A methionine on a helix of bacterial 8-oxo-dGTP diphosphatase sits among charged neighbors, giving a binder both greasy and polar chemistry to work with. This enzyme is our target, and the binder is a helical miniprotein of 76 residues.

Target sequence: MKHYEVVAAVFTDEQDRIYCARRKNDGELASKWEFPGGKIEAGETSEEALIREIKEELSADIEVLDYITTVNHQYTSFKLTMHAYYTKIKKGNLVLSEHTGEKWLKRKDLMTLDWAPADIPIVEILMKNMG

Starting binder: MDQEDKDTVVNFEKTFKYALEAFEEGDDETVEKLADAFFDNFAKYISRVGEEARRILYTYALMMERLIAEMRRRQQ

Folding the sequences together gives this model.
């Protein structure tokens, strides 16, 4: 069984809203909502992977902030280990390329989305830490 | 239940949990939003899941309907 190690970016804005992205309509997780990110490649740190993935997916330069958590999740066809970090936009705007939708939501509204299962533990942490 | 059904059930369970918390706080707007999302997803998943997951989803749907009814009653 394949095992992927990935990173996820949690963006907050000045109103403490959380950036949410919708996956493309393909595969087991089609059209599910997620925190943007991707696989860690050989020779990358988590921070390097996150910076690269966000530049590729959302056309933004970011600062990687505090570590949030690591999620281990078993999907039907693969295992996932995901390291989540708070992030801040340094330059640019978040511009979708492969995701099919985006929302900035208040923490209390996060469970209005149909999340990918592995992202739910992160959502719960964010809801507990309402500022 | 298979893994996909388990993951689906967890989503409905969590959505209800947070709707109940919003209800207890008197946050009717959040209850309405979570309930709407709940039933949109219910319509999407109810025919896709196996029999065991379907029974669980119907139980949460009943609980959500009762929560909304109670919220509406206290608004009067």
């Amino acid at each position: 069984m394949k095992h992927y190690e990935v990173v996820a970016a949690v963006f907050t804005d000045e109103q403490d809203r959380i950036y949410c992205a919708r996956r493309k309509n393909d595969g087991e997780l089609a059209s599910k909502w997620e925190f943007p990110g991707g696989k860690i490649e050989a020779g990358e740190t988590s921070e390097e992977a996150l910076i690269r993935e966000i530049k590729e997916e959302l056309s933004a330069d970011i600062e990687v902030l505090d570590y949030i958590t690591t999620v281990n999740h078993q999907y039907t066809s693969f295992k996932l280990t995901m390291h989540a970090y708070y992030t801040k936009i340094k330059k640019g705007n978040l511009v979708l390329s492969e995701h099919t939708g985006e929302k900035w939501l208040k923490r209390k509204d996060l469970m209005t989305l149909d999340w990918a299962p592995a992202d739910i533990p992160i959502v719960e942490i964010l809801m507990k830490n309402m500022g | 239940m298979d893994q996909e059904d388990k993951d689906t059930v967890v989503n409905f369970e969590k959505t209800f949990k947070y709707a109940l918390e919003a209800f207890e706080e008197g946050d009717d707007e959040t209850v309405e939003k979570l309930a709407d999302a709940f039933f949109d997803n219910f319509a999407k998943y109810i025919s896709r899941v196996g029999e065991e997951a379907r029974r669980i989803l119907y139980t949460y749907a009943l609980m959500m309907e009762r929560l909304i009814a109670e919220m509406r009653r206290r608004q009067q």

All structures and binding outcomes here are computed, not measured. Each mutant carries swaps in the binder and is compared with the parent sequence, the best design up to that point.

Q: What happens on changing aspartate 7 to glutamine, in the first helix?

A: Predicted affinity falls sharply. Asp7 hydrogen-bonds to the target's His73 and rests against its Pro117, whereas the mutant cannot be placed reliably. Glutamine is longer and neutral, which suggests that this spot needs aspartate's short reach, its charge, or both.

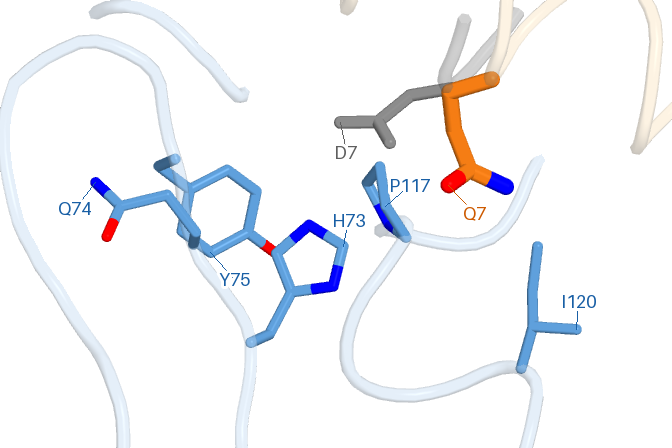
Aspartate 7 to glutamine, with the old side chain gray, the new one orange, and target residues including His73 and Pro117 blue. These views use one predicted model apiece and draw its polar contacts as dashes; the text counts only contacts that most of the models share.

Q: How about lysine 14 to arginine in the first helix, with leucine 34 to aspartate in the second?

A: This is a far poorer predicted binder, with no trustworthy pose. In the parent sequence, Lys14 forms a salt bridge with target Glu124, and Leu34 lies against target Met111 and Thr112. Burying a charge beside methionine is plausibly costly, though the bulkier arginine may share the blame.

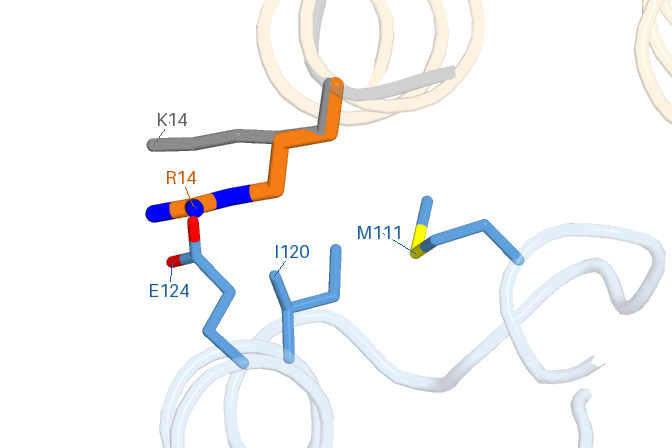
Lysine 14 to arginine, overlaid on the parent pose near target Met111, Ile120 and Glu124.

Q: What comes of asparagine 11 to leucine, tyrosine 18 to alanine, glutamate 25 to arginine and tyrosine 58 to phenylalanine?

A: The set is computed to be strongly unfavorable, and its placement is uncertain. Beforehand, Asn11 hydrogen-bonds to target Asp114, while Tyr18 covers target Met111, Glu124 and Met127. Binder Glu25 and Tyr58 make no lasting contact. Losing the Tyr18 ring is a likely cause, but is not tested alone here.

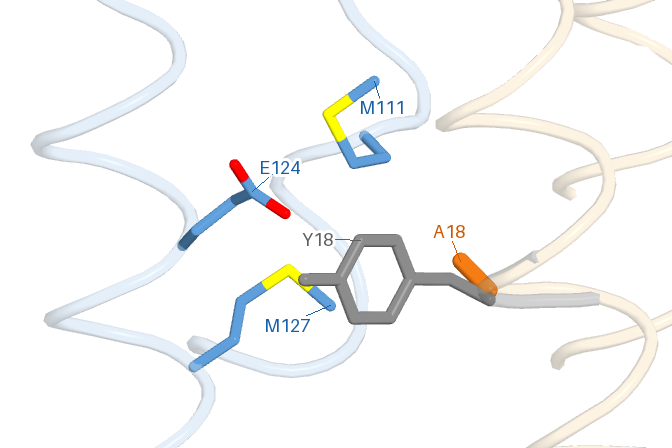
Tyrosine 18 to alanine, overlaid on the parent pose beside target Met111, Glu124 and Met127.

Q: And glutamate 4 to glutamine, lysine 14 to alanine, leucine 34 to arginine and tyrosine 45 to phenylalanine?

A: Predicted affinity drops steeply, and no convincing complex emerges. Phenylalanine lacks the hydroxyl that lets Tyr45 hydrogen-bond to target Lys32 and Asp114. Alanine cannot keep the Lys14 salt bridge, and arginine brings charge to Leu34's nonpolar contact. Any of these could matter, while Glu4 only grazes the target.

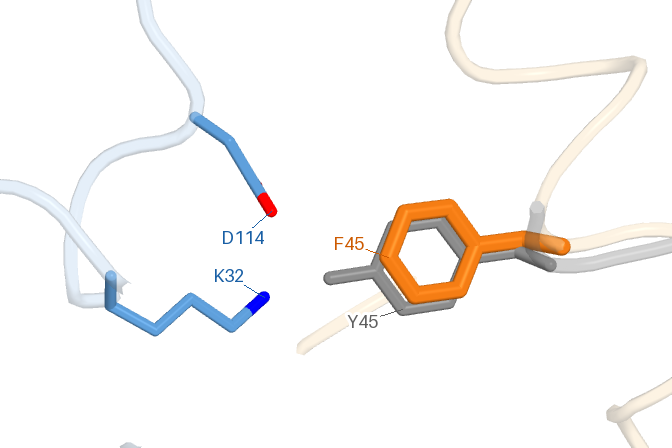
Tyrosine 45 to phenylalanine, with target Lys32 and Asp114.

Q: What do glutamate 4 to tyrosine and aspartate 40 to glutamate do, in the first and second helices?

A: Predicted affinity rises, and this mutant becomes the parent sequence. The contacts do not explain why: binder position 4 only brushes target Thr76 before and after, and position 40 never steadily engages the target.

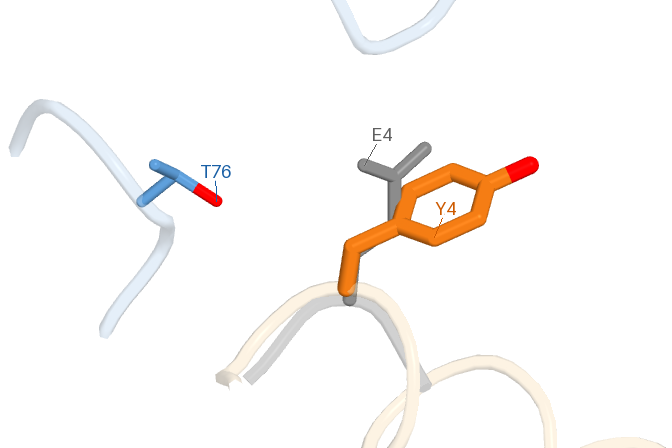
Glutamate 4 to tyrosine, with target Thr76.

Q: How does the binder take asparagine 11 to phenylalanine, threonine 15 to leucine, aspartate 27 to glutamate and tyrosine 45 to glutamine?

A: It is a better predicted binder, and all four swaps carry forward. Phe11 trades asparagine's hydrogen bond for broader packing against target Met111, Leu113, Asp114 and Ile120. Leu15 settles onto that methionine, which threonine hardly reaches.

Meanwhile, loop position 27 loses its salt bridge to target Lys108, and Gln45 loses the tyrosine's hydrogen bonds. The added nonpolar contact along the first helix seems to outweigh these losses, though no single swap can be credited.

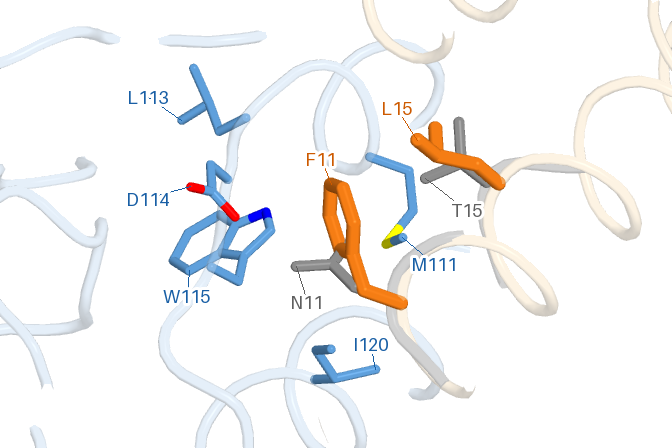
Asparagine 11 to phenylalanine and threonine 15 to leucine, with target Met111, Leu113, Asp114 and Ile120.

Q: What about glutamine 3 to serine, aspartate 7 to alanine, lysine 33 to tyrosine and leucine 34 to isoleucine?

A: Computed affinity falls a long way, leaving no dependable pose. Gln3 normally hydrogen-bonds to the backbone of target Gln74, and Lys33 pairs with target Asp109. The swaps put those links and Leu34's packing at risk, and remove Asp7, whose replacement is already damaging in the glutamine mutant.

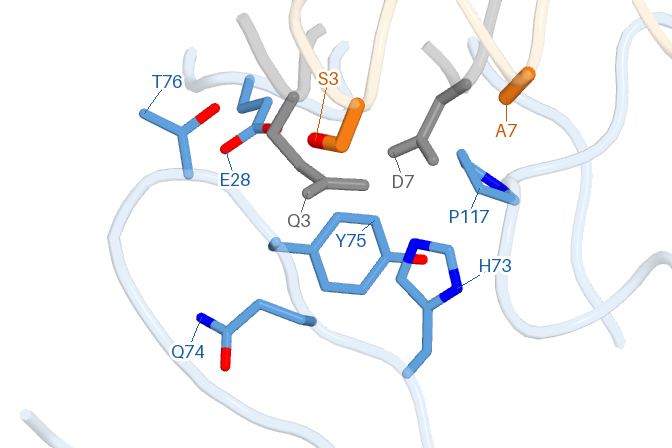
Glutamine 3 to serine and aspartate 7 to alanine, with target His73, Gln74, Tyr75 and Pro117.

Q: Where do phenylalanine 11 to leucine, lysine 17 to glutamine, lysine 33 to glutamate and alanine 37 to aspartate lead?

A: To a much poorer predicted binder, whose position is unresolved. The lysines' salt bridges to target Glu124 and Asp109 can no longer form, and Phe11's ring is gone. Ala37 sits against target Thr112, so the new acids at binder positions 33 and 37 may be repelled by aspartates along that target stretch.

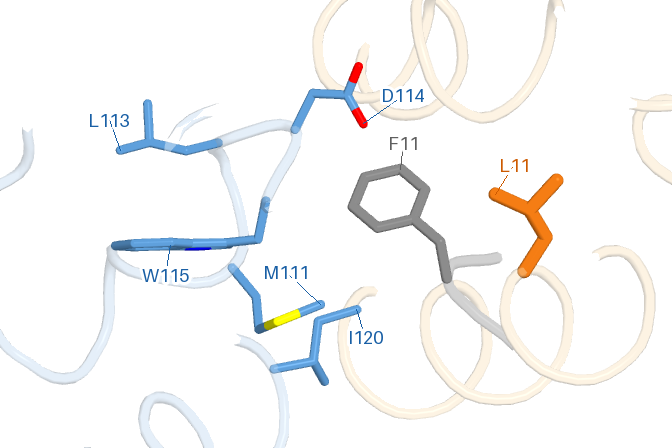
Phenylalanine 11 to leucine, overlaid on the parent pose among target Met111, Leu113, Asp114 and Ile120.

Q: What is the effect of phenylalanine 11 to aspartate with tyrosine 18 to histidine?

A: The pair is computed to be highly unfavorable, with no credible docking. Both original rings touch target Met111. Aspartate would put a negative charge next to target Asp114, and histidine offers less nonpolar surface than tyrosine, so either could hurt.

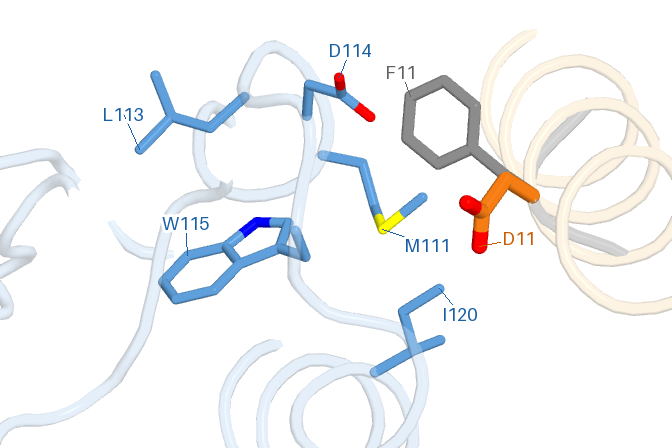
Phenylalanine 11 to aspartate, overlaid on the parent pose among target Met111, Leu113, Asp114 and Ile120.

Q: And tyrosine 18 to arginine alone?

A: Predicted affinity plunges, and the mutant has no reliable pose. Tyr18 lies across target Met111 and Met127 while hydrogen-bonding to target Glu124. Arginine could in principle pair with that glutamate, but charge apparently cannot substitute for the ring's fit.

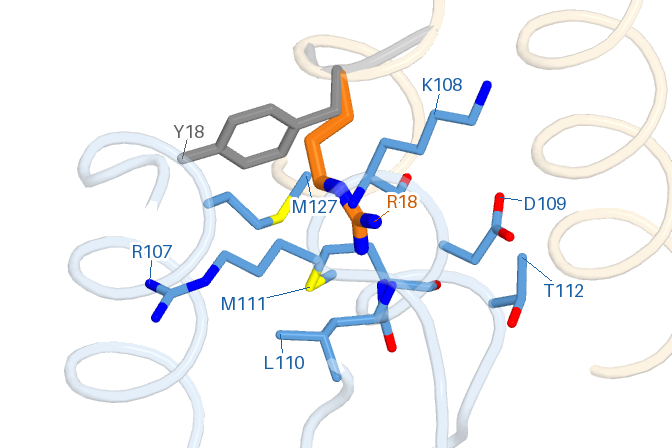
Tyrosine 18 to arginine, overlaid on the parent pose with target residues including Met111 and Met127.

Q: What follows from glutamine 3 to serine, tyrosine 4 to glutamine, lysine 17 to tyrosine and asparagine 41 to tyrosine?

A: The result is a far poorer predicted binder. Where Asn41 touches target Asp114, Tyr41 also reaches target Leu113 and hydrogen-bonds to the backbone of target Thr112. However, Ser3 loses the bond to target Gln74, Tyr17 loses the salt bridge to target Glu124, and position 4 stays marginal. The new contacts apparently do not repay the losses.

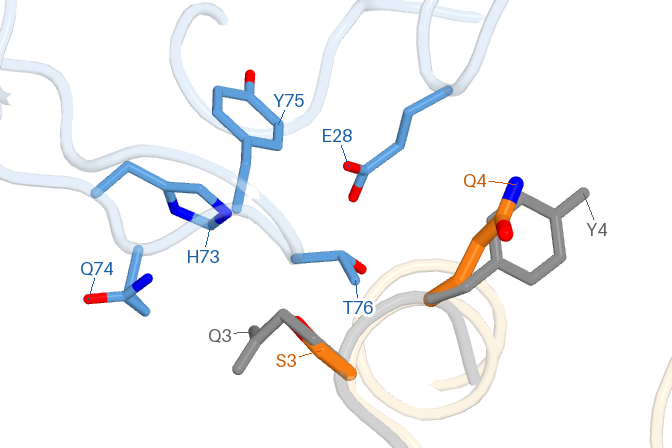
Glutamine 3 to serine and tyrosine 4 to glutamine, with target Gln74, Tyr75 and Thr76.

Q: What does glutamine 45 to tyrosine do in the second helix?

A: Predicted affinity rises, and the swap joins the parent sequence. Gln45 only skims target Lys32, whereas Tyr45 hydrogen-bonds to it and to target Asp114, also leaning on the aspartate. Binder Asn41 gives up its contact there. A rigid ring tipped with a hydroxyl seems well suited to bridging this charged pair.

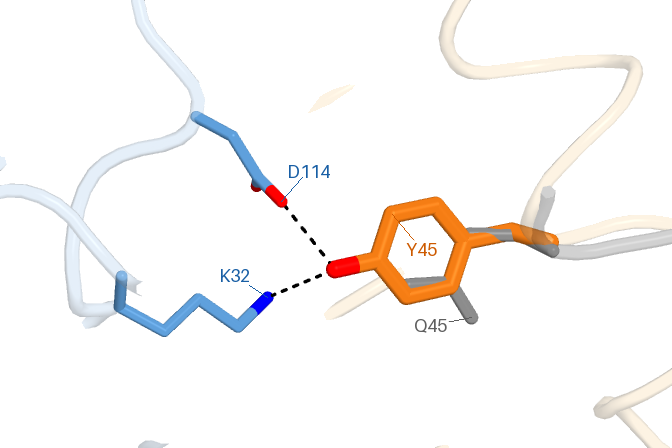
Glutamine 45 to tyrosine, with target Lys32 and Asp114.

Q: How do glutamine 3 to serine, lysine 17 to glutamine, leucine 34 to lysine and alanine 37 to leucine fare?

A: Together they are computed to be very unfavorable, with no clear binding mode. The Gln3 hydrogen bond and Lys17 salt bridge are again at stake. Lysine also charges a nonpolar contact, and Leu37 may crowd target Thr112, but these effects cannot be separated.

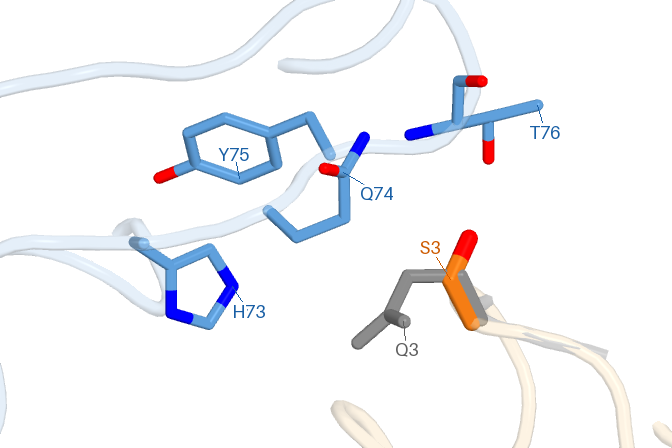
Glutamine 3 to serine, overlaid on the parent pose near target Gln74 and Tyr75.

Q: What about threonine 30 to tryptophan and leucine 34 to tyrosine, a turn apart in the second helix?

A: Predicted affinity is essentially unchanged, so the parent sequence stays. Trp30 lies against target Lys108 and Asp109, which threonine scarcely meets. Tyr34 keeps contact with target Thr112 and hydrogen-bonds to the backbone of target Lys108, but leaves target Met111, which binder Lys14 now touches. Gains and losses may simply cancel.

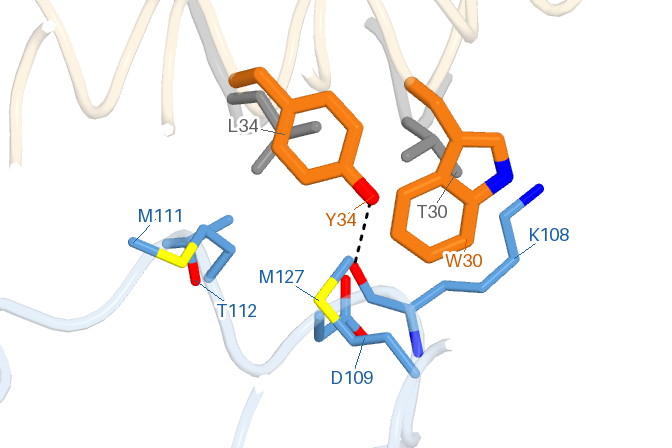
Leucine 34 to tyrosine and threonine 30 to tryptophan, with target Lys108, Asp109, Met111 and Thr112.

Q: What happens with lysine 17 to arginine and lysine 33 to arginine?

A: Predicted affinity falls. Arg17 loses the salt bridge to target Glu124. Arg33 keeps its bridge to target Asp109 but comes close to target Lys108, which may repel it. Preserving a charge does not guarantee preserving its position.

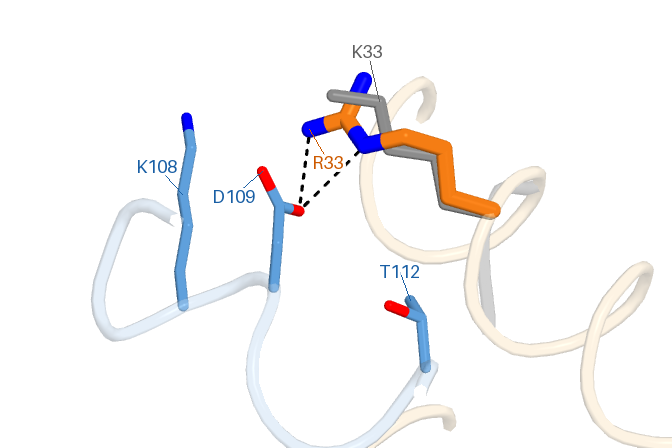
Lysine 33 to arginine, with target Lys108, Asp109 and Thr112.

Q: And leucine 15 to phenylalanine, in the first helix?

A: This mutant is a poorer predicted binder. Leu15 rests on target Met111, while Phe15 meets target Thr112 instead. Binder Lys14 picks up contacts with target Met111 and Ile120, but the ring seems to fit this spot less well than leucine.

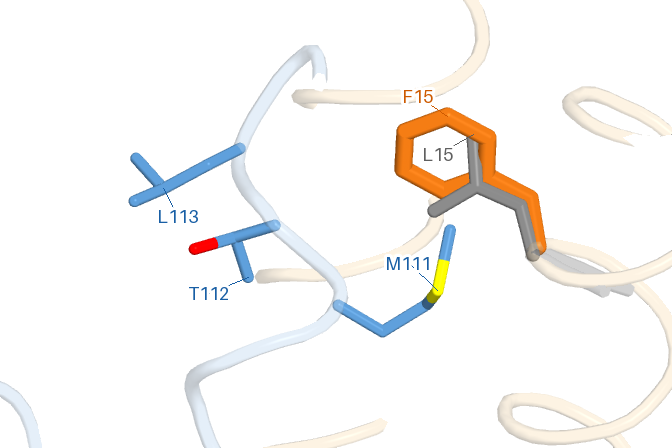
Leucine 15 to phenylalanine, with target Met111, Thr112 and Leu113.

The best design overall is the mutant that restores Tyr45, a far better predicted binder than the start, with a confidently modelled interface. It differs from the start by carrying Tyr4, Phe11, Leu15, Glu27 and Glu40.

Its sequence: MDQYDKDTVVFFEKLFKYALEAFEEGEDETVEKLADAFFENFAKYISRVGEEARRILYTYALMMERLIAEMRRRQQ

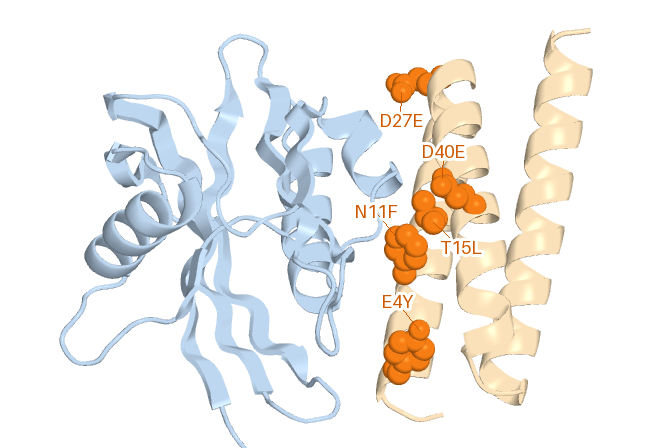
The final complex, with the target pale blue, the binder pale orange, and side chains that differ from the start as orange spheres.

So what does this target want? The predictions favor nonpolar cover around its Met111, supplied by binder Phe11, Leu15, Tyr18 and Leu34, with little Ala37 against target Thr112. Single swaps support leucine over phenylalanine at 15 and tyrosine over arginine at 18.

Around that center, they favor well-placed polar partners: Asp7 for target His73, and Tyr45 for target Lys32 and Asp114. Less directly, combined swaps support Gln3 for the backbone of target Gln74, Lys14 and Lys17 for target Glu124, and Lys33 for target Asp109.

The predictions argue against giving up Asp7 or Tyr18, and against assuming that arginine can stand in for lysine. Charges at binder positions 11, 34 and 37 also look best avoided, although each appears only alongside other swaps.